# An antibody Fv against a DUF892 family protein

The starting design is an antibody Fv that sits on a largely helical surface of its target, a DUF892 family protein from Bradyrhizobium.

Target sequence: MLIQAEKDVVEQMLSSLAISLLQNRVAPSYEQVMHHFGLACERAGLIATEEVAVRILKRVSSEINEAQSVLEFIGRGADLLH

Starting design: VH: QVQLQESGPGLVKPSETLSLTCTVSGGSISSGGYYWGWIRQPPGKGLEWIGSINSSGTTYYNPSLKSRVTISVDTSKNQFSLKMNSMTAADTAVYYCARAETDYLLLFSVPLSMAIDYWGQGTLVTVSS VL: QSALTQPPSVSGAPGQRVAISCTGSSANVAAQDDVHWYQQLPRTAPKLLIYGNDKRPSGVPDRFSGSQSGTSASLVITGLQPEDEADYFCQSLRIMKATLVFGTGTKVTVL

Structure prediction before any mutation:
Amino acid sequence: MLIQAEKDVVEQMLSSLAISLLQNRVAPSYEQVMHHFGLACERAGLIATEEVAVRILKRVSSEINEAQSVLEFIGRGADLLH
Amino acid sequence: QVQLQESGPGLVKPSETLSLTCTVSGGSISSGGYYWGWIRQPPGKGLEWIGSINSSGTTYYNPSLKSRVTISVDTSKNQFSLKMNSMTAADTAVYYCARAETDYLLLFSVPLSMAIDYWGQGTLVTVSS
Amino acid sequence: QSALTQPPSVSGAPGQRVAISCTGSSANVAAQDDVHWYQQLPRTAPKLLIYGNDKRPSGVPDRFSGSQSGTSASLVITGLQPEDEADYFCQSLRIMKATLVFGTGTKVTVL
């Protein structure tokens, strides 16, 4: 299960990825996703290890897969920003 | 049923370039969700991943080999290829091509898991003068 | 080069249980999730034996089982058979580098 700091990273990742899709209209690159992950971990006070990456990115993937459309995903990301 | 077959020379001289091709049958390289990879095994030793490529041309390489390796895909021929420069005796190995089923984050850009579900038969490449 | 550490060899008599560990040496190589196992019979290509830590592809007998705990994964063979004599490799993905990492390999000998 995720601790609170890890939940915060998941929320930040979802927001950052949704904004990136909205602004760029293309899927973010691997390097862009890892950059967002590194920044979100830094803000949450987590060290970005493979163990942390496994938990967080798999949860982010689960949240994205539950969305039925790109618009729903962007909407979830916008809600997390407030 | 997917089958993979390596082709290329079995003997390479030191300092020359290895060039191998993997022909895919029973499936399409253009299908999403897969990476197509090269793995090698020196005689009597373990497995070493060389690199992988997806149908869009996105590549990842073993950092220890990256400076001398190029992997490419030709979707029209349903093939992918390995080139490895500056071969030495330490590069003598059985070379396998492989398919990895990949679980992705977002639109195929971030692999989260790669499980190799099909292996070629392997081809021995000997580096000798 | 990062590797997953496995014992070089294990052995057992027919019918016995053997276990093979697969351990990451640092936070950059974690056997935490999605560890896959391959069986390599003598003079053949490897074959997928276990995927996603504990799942068996069709055709793999249920005497092969996988598990994961903490930073280590384990392959267990119960009811050891002569045909199980092979090399076994674990493998994971370094998600932050998109690189495949294999274990050092374990030879199983049936006595």

All structures and binding effects here are computed, not measured, and may be mistaken. Binder residues are marked HC (heavy chain) or LC (light chain) and numbered sequentially along each chain.

In CDR-L3, the backbone from LC Ile95 to Ala98 hydrogen bonds to target Tyr30, and that of LC Ile95 and Met96 also bonds to target Glu50. CDR-H3 lays hydrophobic side chains against target Tyr30, Val33, Val60, Ser61 and Ile64. HC Tyr60 also meets target Tyr30, while LC Asp34 forms a salt bridge with target Lys58.

Each mutant is made from, and compared with, the best design so far, called the reference.

## HC Tyr60 to Glu

What happens when HC Tyr60 becomes Glu?

The replacement is predicted to weaken binding. The CDR-H2 tyrosine rests against target Tyr30, and the mutant cannot be placed reliably. An acid may cover that ring poorly and be repelled by nearby target Glu31.

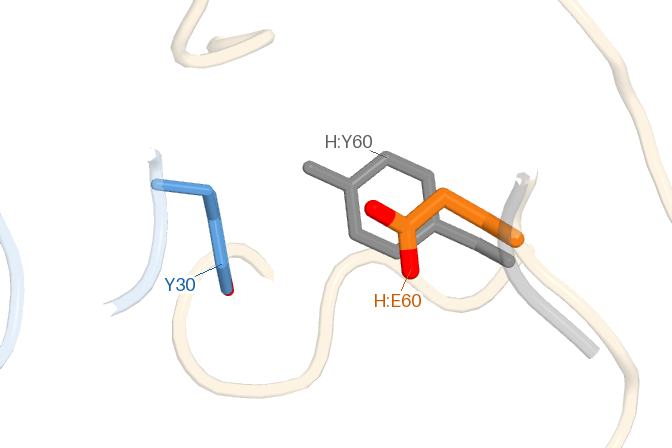
HC Tyr60 to Glu beside target Tyr30, with the old side chain gray, the new one orange and target residues blue. In every panel, a dashed line is a polar contact in that particular model; the discussion ignores those that don't recur across predictions.

## LC Asp34 to Gly

How does Gly fare in place of LC Asp34?

It is predicted to weaken binding greatly. Glycine cannot make the salt bridge from CDR-L1 to target Lys58, and no dependable pose emerges. Losing the charge pair is a likely cause, though a looser loop could contribute.

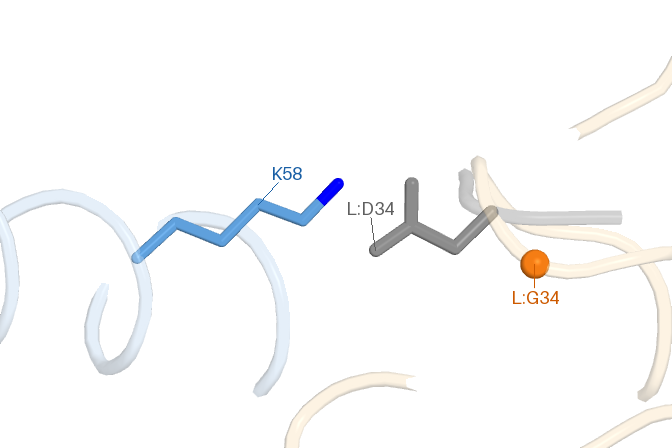
LC Asp34 to Gly, with target Lys58.

## LC Ile95 to Asn

What does changing LC Ile95 to Asn do?

Predicted binding weakens sharply. Besides its backbone bonds to target Tyr30 and Glu50, the isoleucine presses against target Val54. The mutant's placement is uncertain, but a polar amide probably suits that hydrophobic contact poorly.

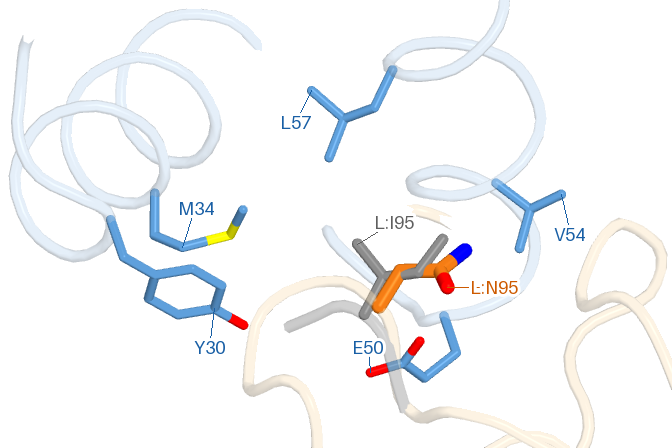
LC Ile95 to Asn, laid onto the reference pose, with target Tyr30, Met34, Glu50, Val54 and Leu57.

## HC Ser113 to Leu

How does Leu compare with Ser at HC 113?

Leucine is predicted to weaken binding. The CDR-H3 serine only grazes target Lys58, and the mutant's contacts cannot be assigned with confidence. A larger, nonpolar group may crowd the lysine.

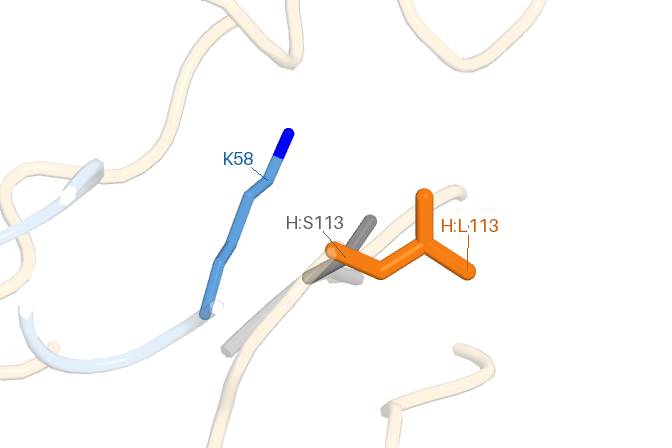
HC Ser113 to Leu, near target Lys58.

## LC Met96 to Trp

What if LC Met96 becomes Trp?

This is predicted to weaken binding severely. Methionine fits among target Phe37, Ala48, Thr49 and Ala53, while its backbone bonds to target Tyr30 and Glu50. Tryptophan yields no trustworthy pose, perhaps because its rigid rings cannot fit where a flexible chain does.

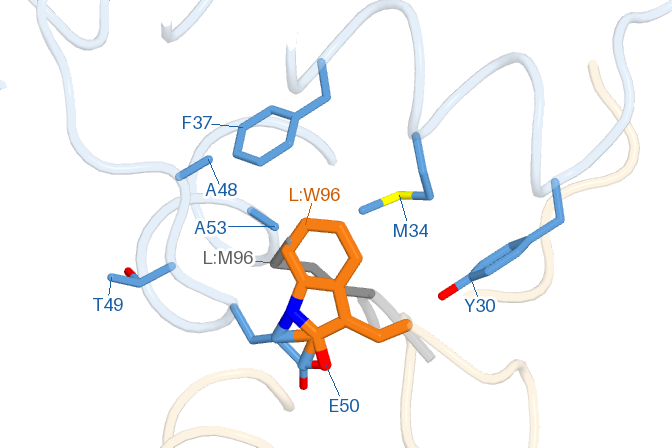
LC Met96 to Trp, among target Tyr30, Met34, Phe37, Ala48, Thr49, Glu50 and Ala53.

## LC Leu93 to Ser

What follows from replacing LC Leu93 with Ser?

A large weakening of binding is predicted. The leucine merely brushes target Glu50 and the mutant's position is unresolved, so contacts do not explain the loss. Leucine may support the shape of CDR-L3.

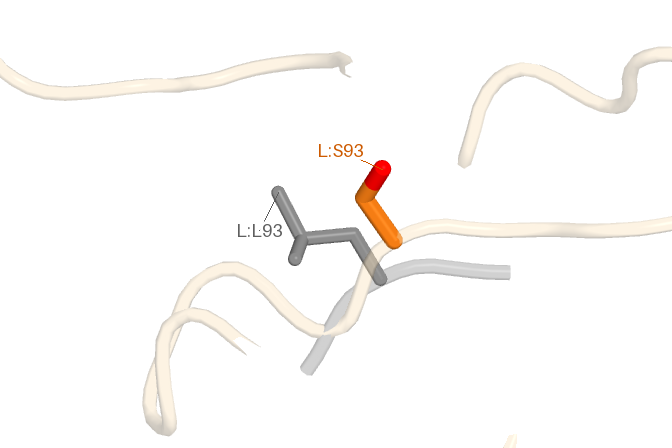
LC Leu93 to Ser, with no target residue close enough to be drawn.

## HC Asp103 to Met

How does the design respond to Met in place of HC Asp103?

Predicted binding stays about the same, and the reference stands. Either side chain makes only marginal contact with target Lys58, suggesting that this CDR-H3 charge contributes little.

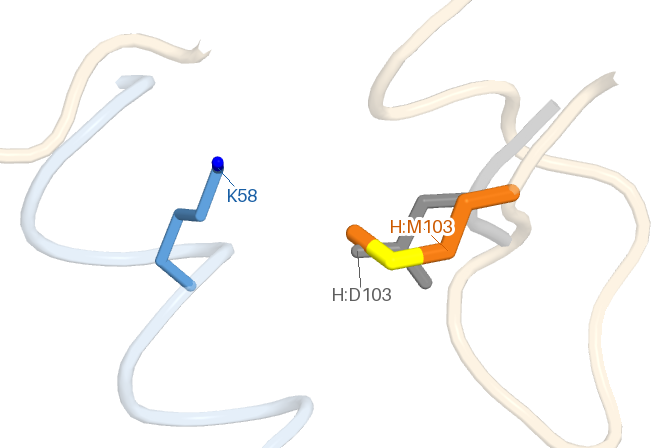
HC Asp103 to Met, near target Lys58.

## HC Leu105 to Trp

What is the effect of changing HC Leu105 to Trp?

It is predicted to leave binding essentially unchanged, so leucine stays. Leucine lies against target Val60, Ser61 and Ile64, and tryptophan keeps the Ser61 and Ile64 contacts. This patch seems open enough for either hydrophobic shape.

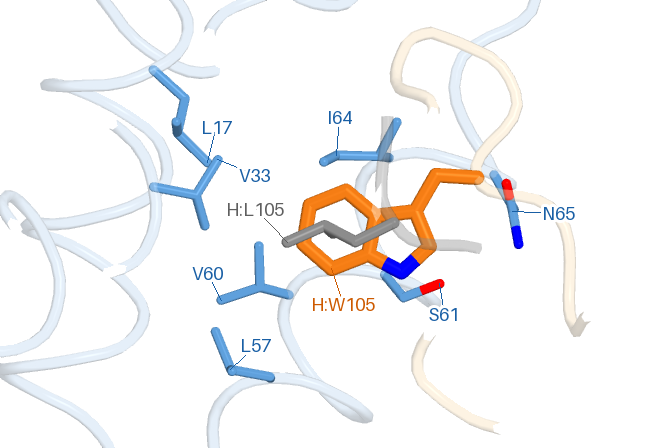
HC Leu105 to Trp, with target Leu17, Val33, Leu57, Val60, Ser61, Ile64 and Asn65.

## LC Met96 to Tyr

What about Tyr in place of LC Met96?

Tyrosine is predicted to weaken binding greatly. Methionine's fit between target Phe37 and Ala53 gives way to an uncertain pose. Together with the tryptophan mutant, this suggests a pocket unsuited to bulky aromatic rings.

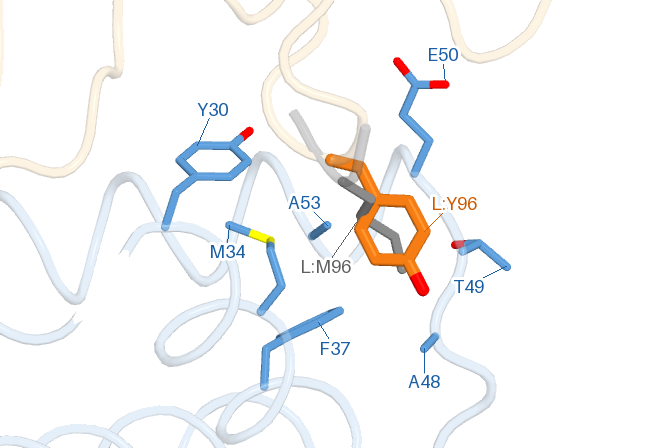
LC Met96 to Tyr, among target Tyr30, Met34, Phe37, Ala48, Thr49, Glu50 and Ala53.

## HC Tyr60 to Arg

What happens when HC Tyr60 becomes Arg?

The replacement is predicted to strengthen binding, and this mutant becomes the reference. Arginine keeps the contact with target Tyr30 and adds a salt bridge to target Glu31. Since glutamate has the opposite effect here, a preference for positive charge is plausible.

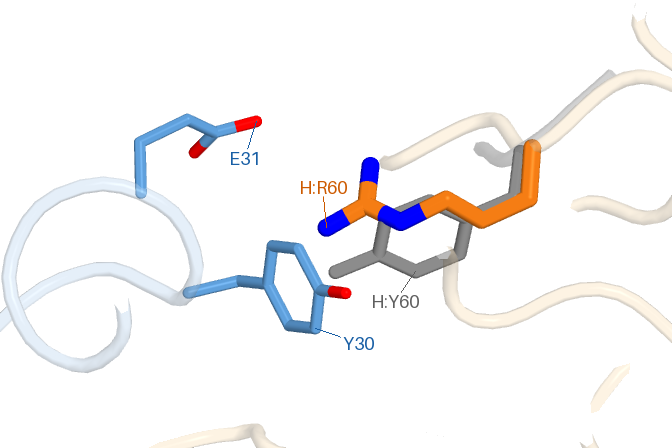
HC Tyr60 to Arg, with target Tyr30 and Glu31.

## LC Lys97 to Gln

How does Gln fare in place of LC Lys97?

It is predicted to weaken binding. The backbone hydrogen bond to target Tyr30 fades to a glancing contact. Elsewhere, HC Leu107 loses its packing against target Val70, as does LC Met96 against target Thr49. Lysine may therefore help position the loop and, through it, the Fv.

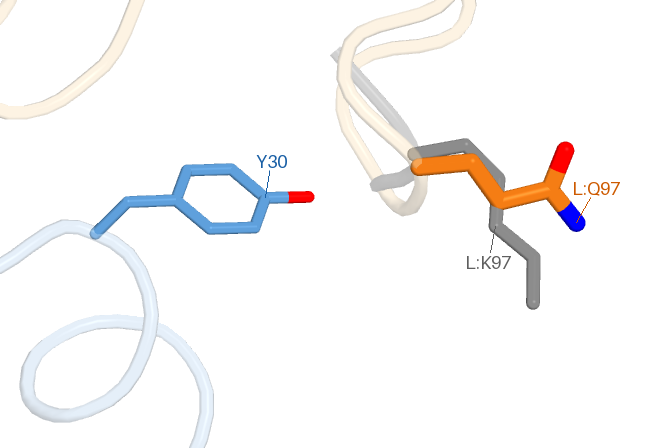
LC Lys97 to Gln, beside target Tyr30.

## LC Ala31 to Val

What does changing LC Ala31 to Val do?

Binding is predicted to weaken a great deal. The CDR-L1 alanine sits just within reach of target Glu51 and Val54, and the mutant has no reliable placement. There may be too little room for a branched side chain.

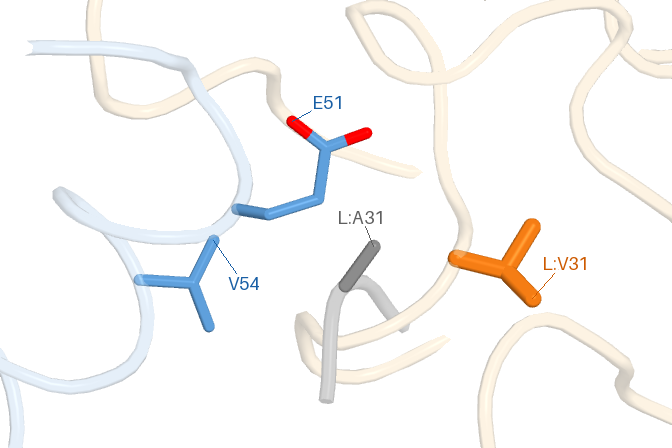
LC Ala31 to Val, laid onto the reference pose, with target Glu51 and Val54.

## HC Leu106 to Ala

How does Ala compare with Leu at HC 106?

Alanine is predicted to strengthen binding, and it joins HC Arg60 in the reference. It still rests against target Ile64, and its backbone now hydrogen bonds to target Ser61. The smaller side chain probably lets CDR-H3 settle closer to the helix.

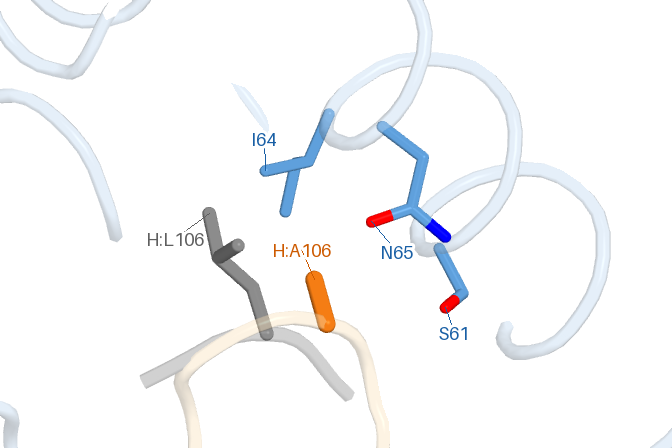
HC Leu106 to Ala, with target Ser61, Ile64 and Asn65.

## LC Asp33 to Phe

What if LC Asp33 becomes Phe?

This replacement is predicted to weaken binding. Aspartate lies against target Val54, and phenylalanine keeps that contact while also reaching target Glu50. The added contact does not explain the loss, but removing a negative charge near target Lys58 might.

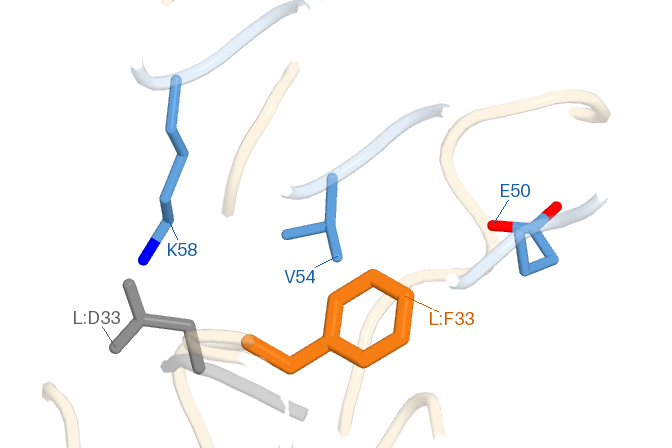
LC Asp33 to Phe, with target Glu50, Val54 and Lys58.

## LC Ala30 to Arg

What follows from replacing LC Ala30 with Arg?

Arginine is predicted to weaken binding severely. Where alanine skims target Glu51, arginine presses against target Glu51 and Val54, and HC Leu107 gains contact with target Ile64. These gains leave the result unexplained. No salt bridge appears, so the bulky charged group may be confined without a well-placed partner.

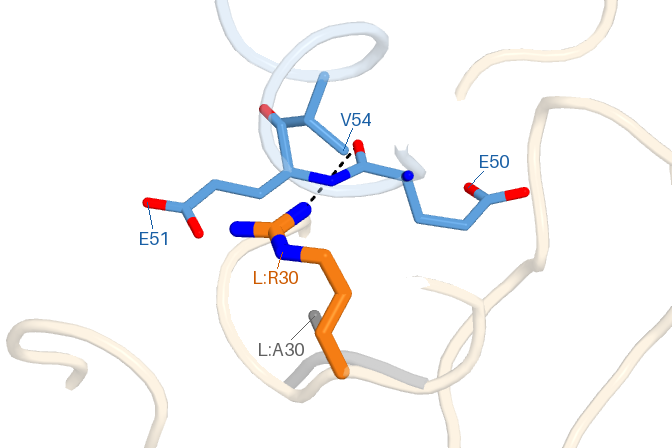
LC Ala30 to Arg, with target Glu50, Glu51 and Val54.

## HC Ala106 to Gly

What is the effect of changing HC Ala106 to Gly?

No appreciable change in binding is predicted, and alanine stays. Glycine gives up the backbone bond to target Ser61, which it now only brushes, and the packing against target Ile64. HC Leu105 takes up contact with that isoleucine, which may compensate.

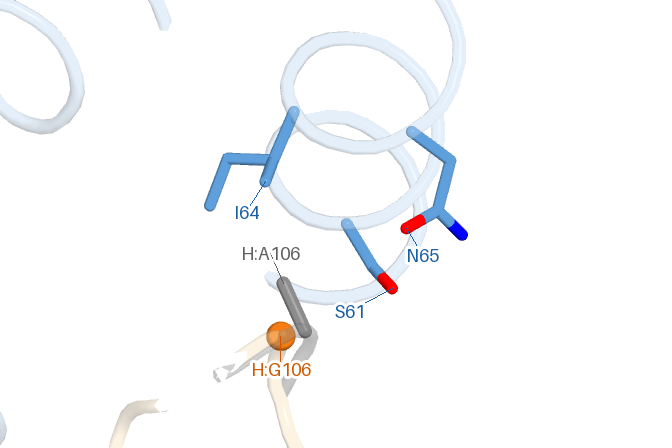
HC Ala106 to Gly, with target Ser61, Ile64 and Asn65.

## LC Arg94 to Ile

How does Ile fare in place of LC Arg94?

It is predicted to strengthen binding and enters the reference. Arginine hardly reaches target Glu50 despite their opposite charges, whereas isoleucine packs against it. The branched side chain may also steady the neighboring CDR-L3 backbone.

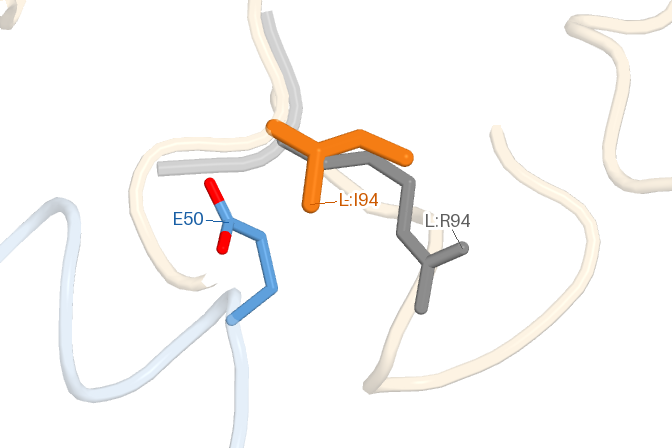
LC Arg94 to Ile, beside target Glu50.

## HC Tyr60 to Arg, HC Leu106 to Ala and LC Arg94 to Ile together

The best design carries these three replacements: VH: QVQLQESGPGLVKPSETLSLTCTVSGGSISSGGYYWGWIRQPPGKGLEWIGSINSSGTTRYNPSLKSRVTISVDTSKNQFSLKMNSMTAADTAVYYCARAETDYLALFSVPLSMAIDYWGQGTLVTVSS VL: QSALTQPPSVSGAPGQRVAISCTGSSANVAAQDDVHWYQQLPRTAPKLLIYGNDKRPSGVPDRFSGSQSGTSASLVITGLQPEDEADYFCQSLIIMKATLVFGTGTKVTVL

Together they are predicted to strengthen binding greatly over the start, and the interface is modelled with confidence. HC Arg60 still lies against target Tyr30, but its salt bridge to target Glu31 is absent from this model, so that explanation remains tentative.

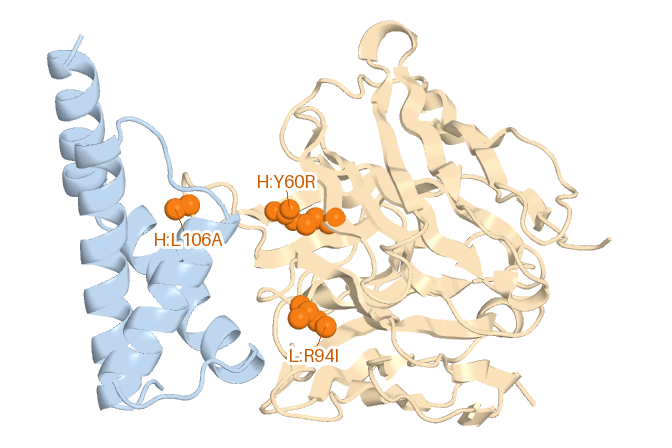
The whole final complex, with the target pale blue, the binder pale orange and the side chains that differ from the start as orange spheres.

What does this target want from a binder?

The predictions favor a CDR-L3 whose backbone bonds to target Tyr30 and Glu50. That loop does best with hydrophobic Leu93, Ile94 and Ile95, flexible Met96 in the pocket by target Phe37, and Lys97. In CDR-L1, they favor small residues at LC 30 and 31 and aspartates at LC 33 and 34, the latter paired with target Lys58.

On the heavy chain, they favor Arg at HC 60, a small residue at HC 106 and Ser over Leu at HC 113. HC 103 accepts Asp or Met, and HC 105 accepts Leu or Trp. In the final model, HC Leu107 and Phe108 cover the patch around target Leu21, and HC Val110 meets target Tyr30 and Val33, though no mutant tests these positions.

The predictions argue against aromatic rings at LC 33 or 96, small polar residues at LC 93 or 95, added bulk at LC 30 or 31, losing the acid at LC 34 and adding one at HC 60. A side chain that touches more of this target does not necessarily strengthen predicted binding.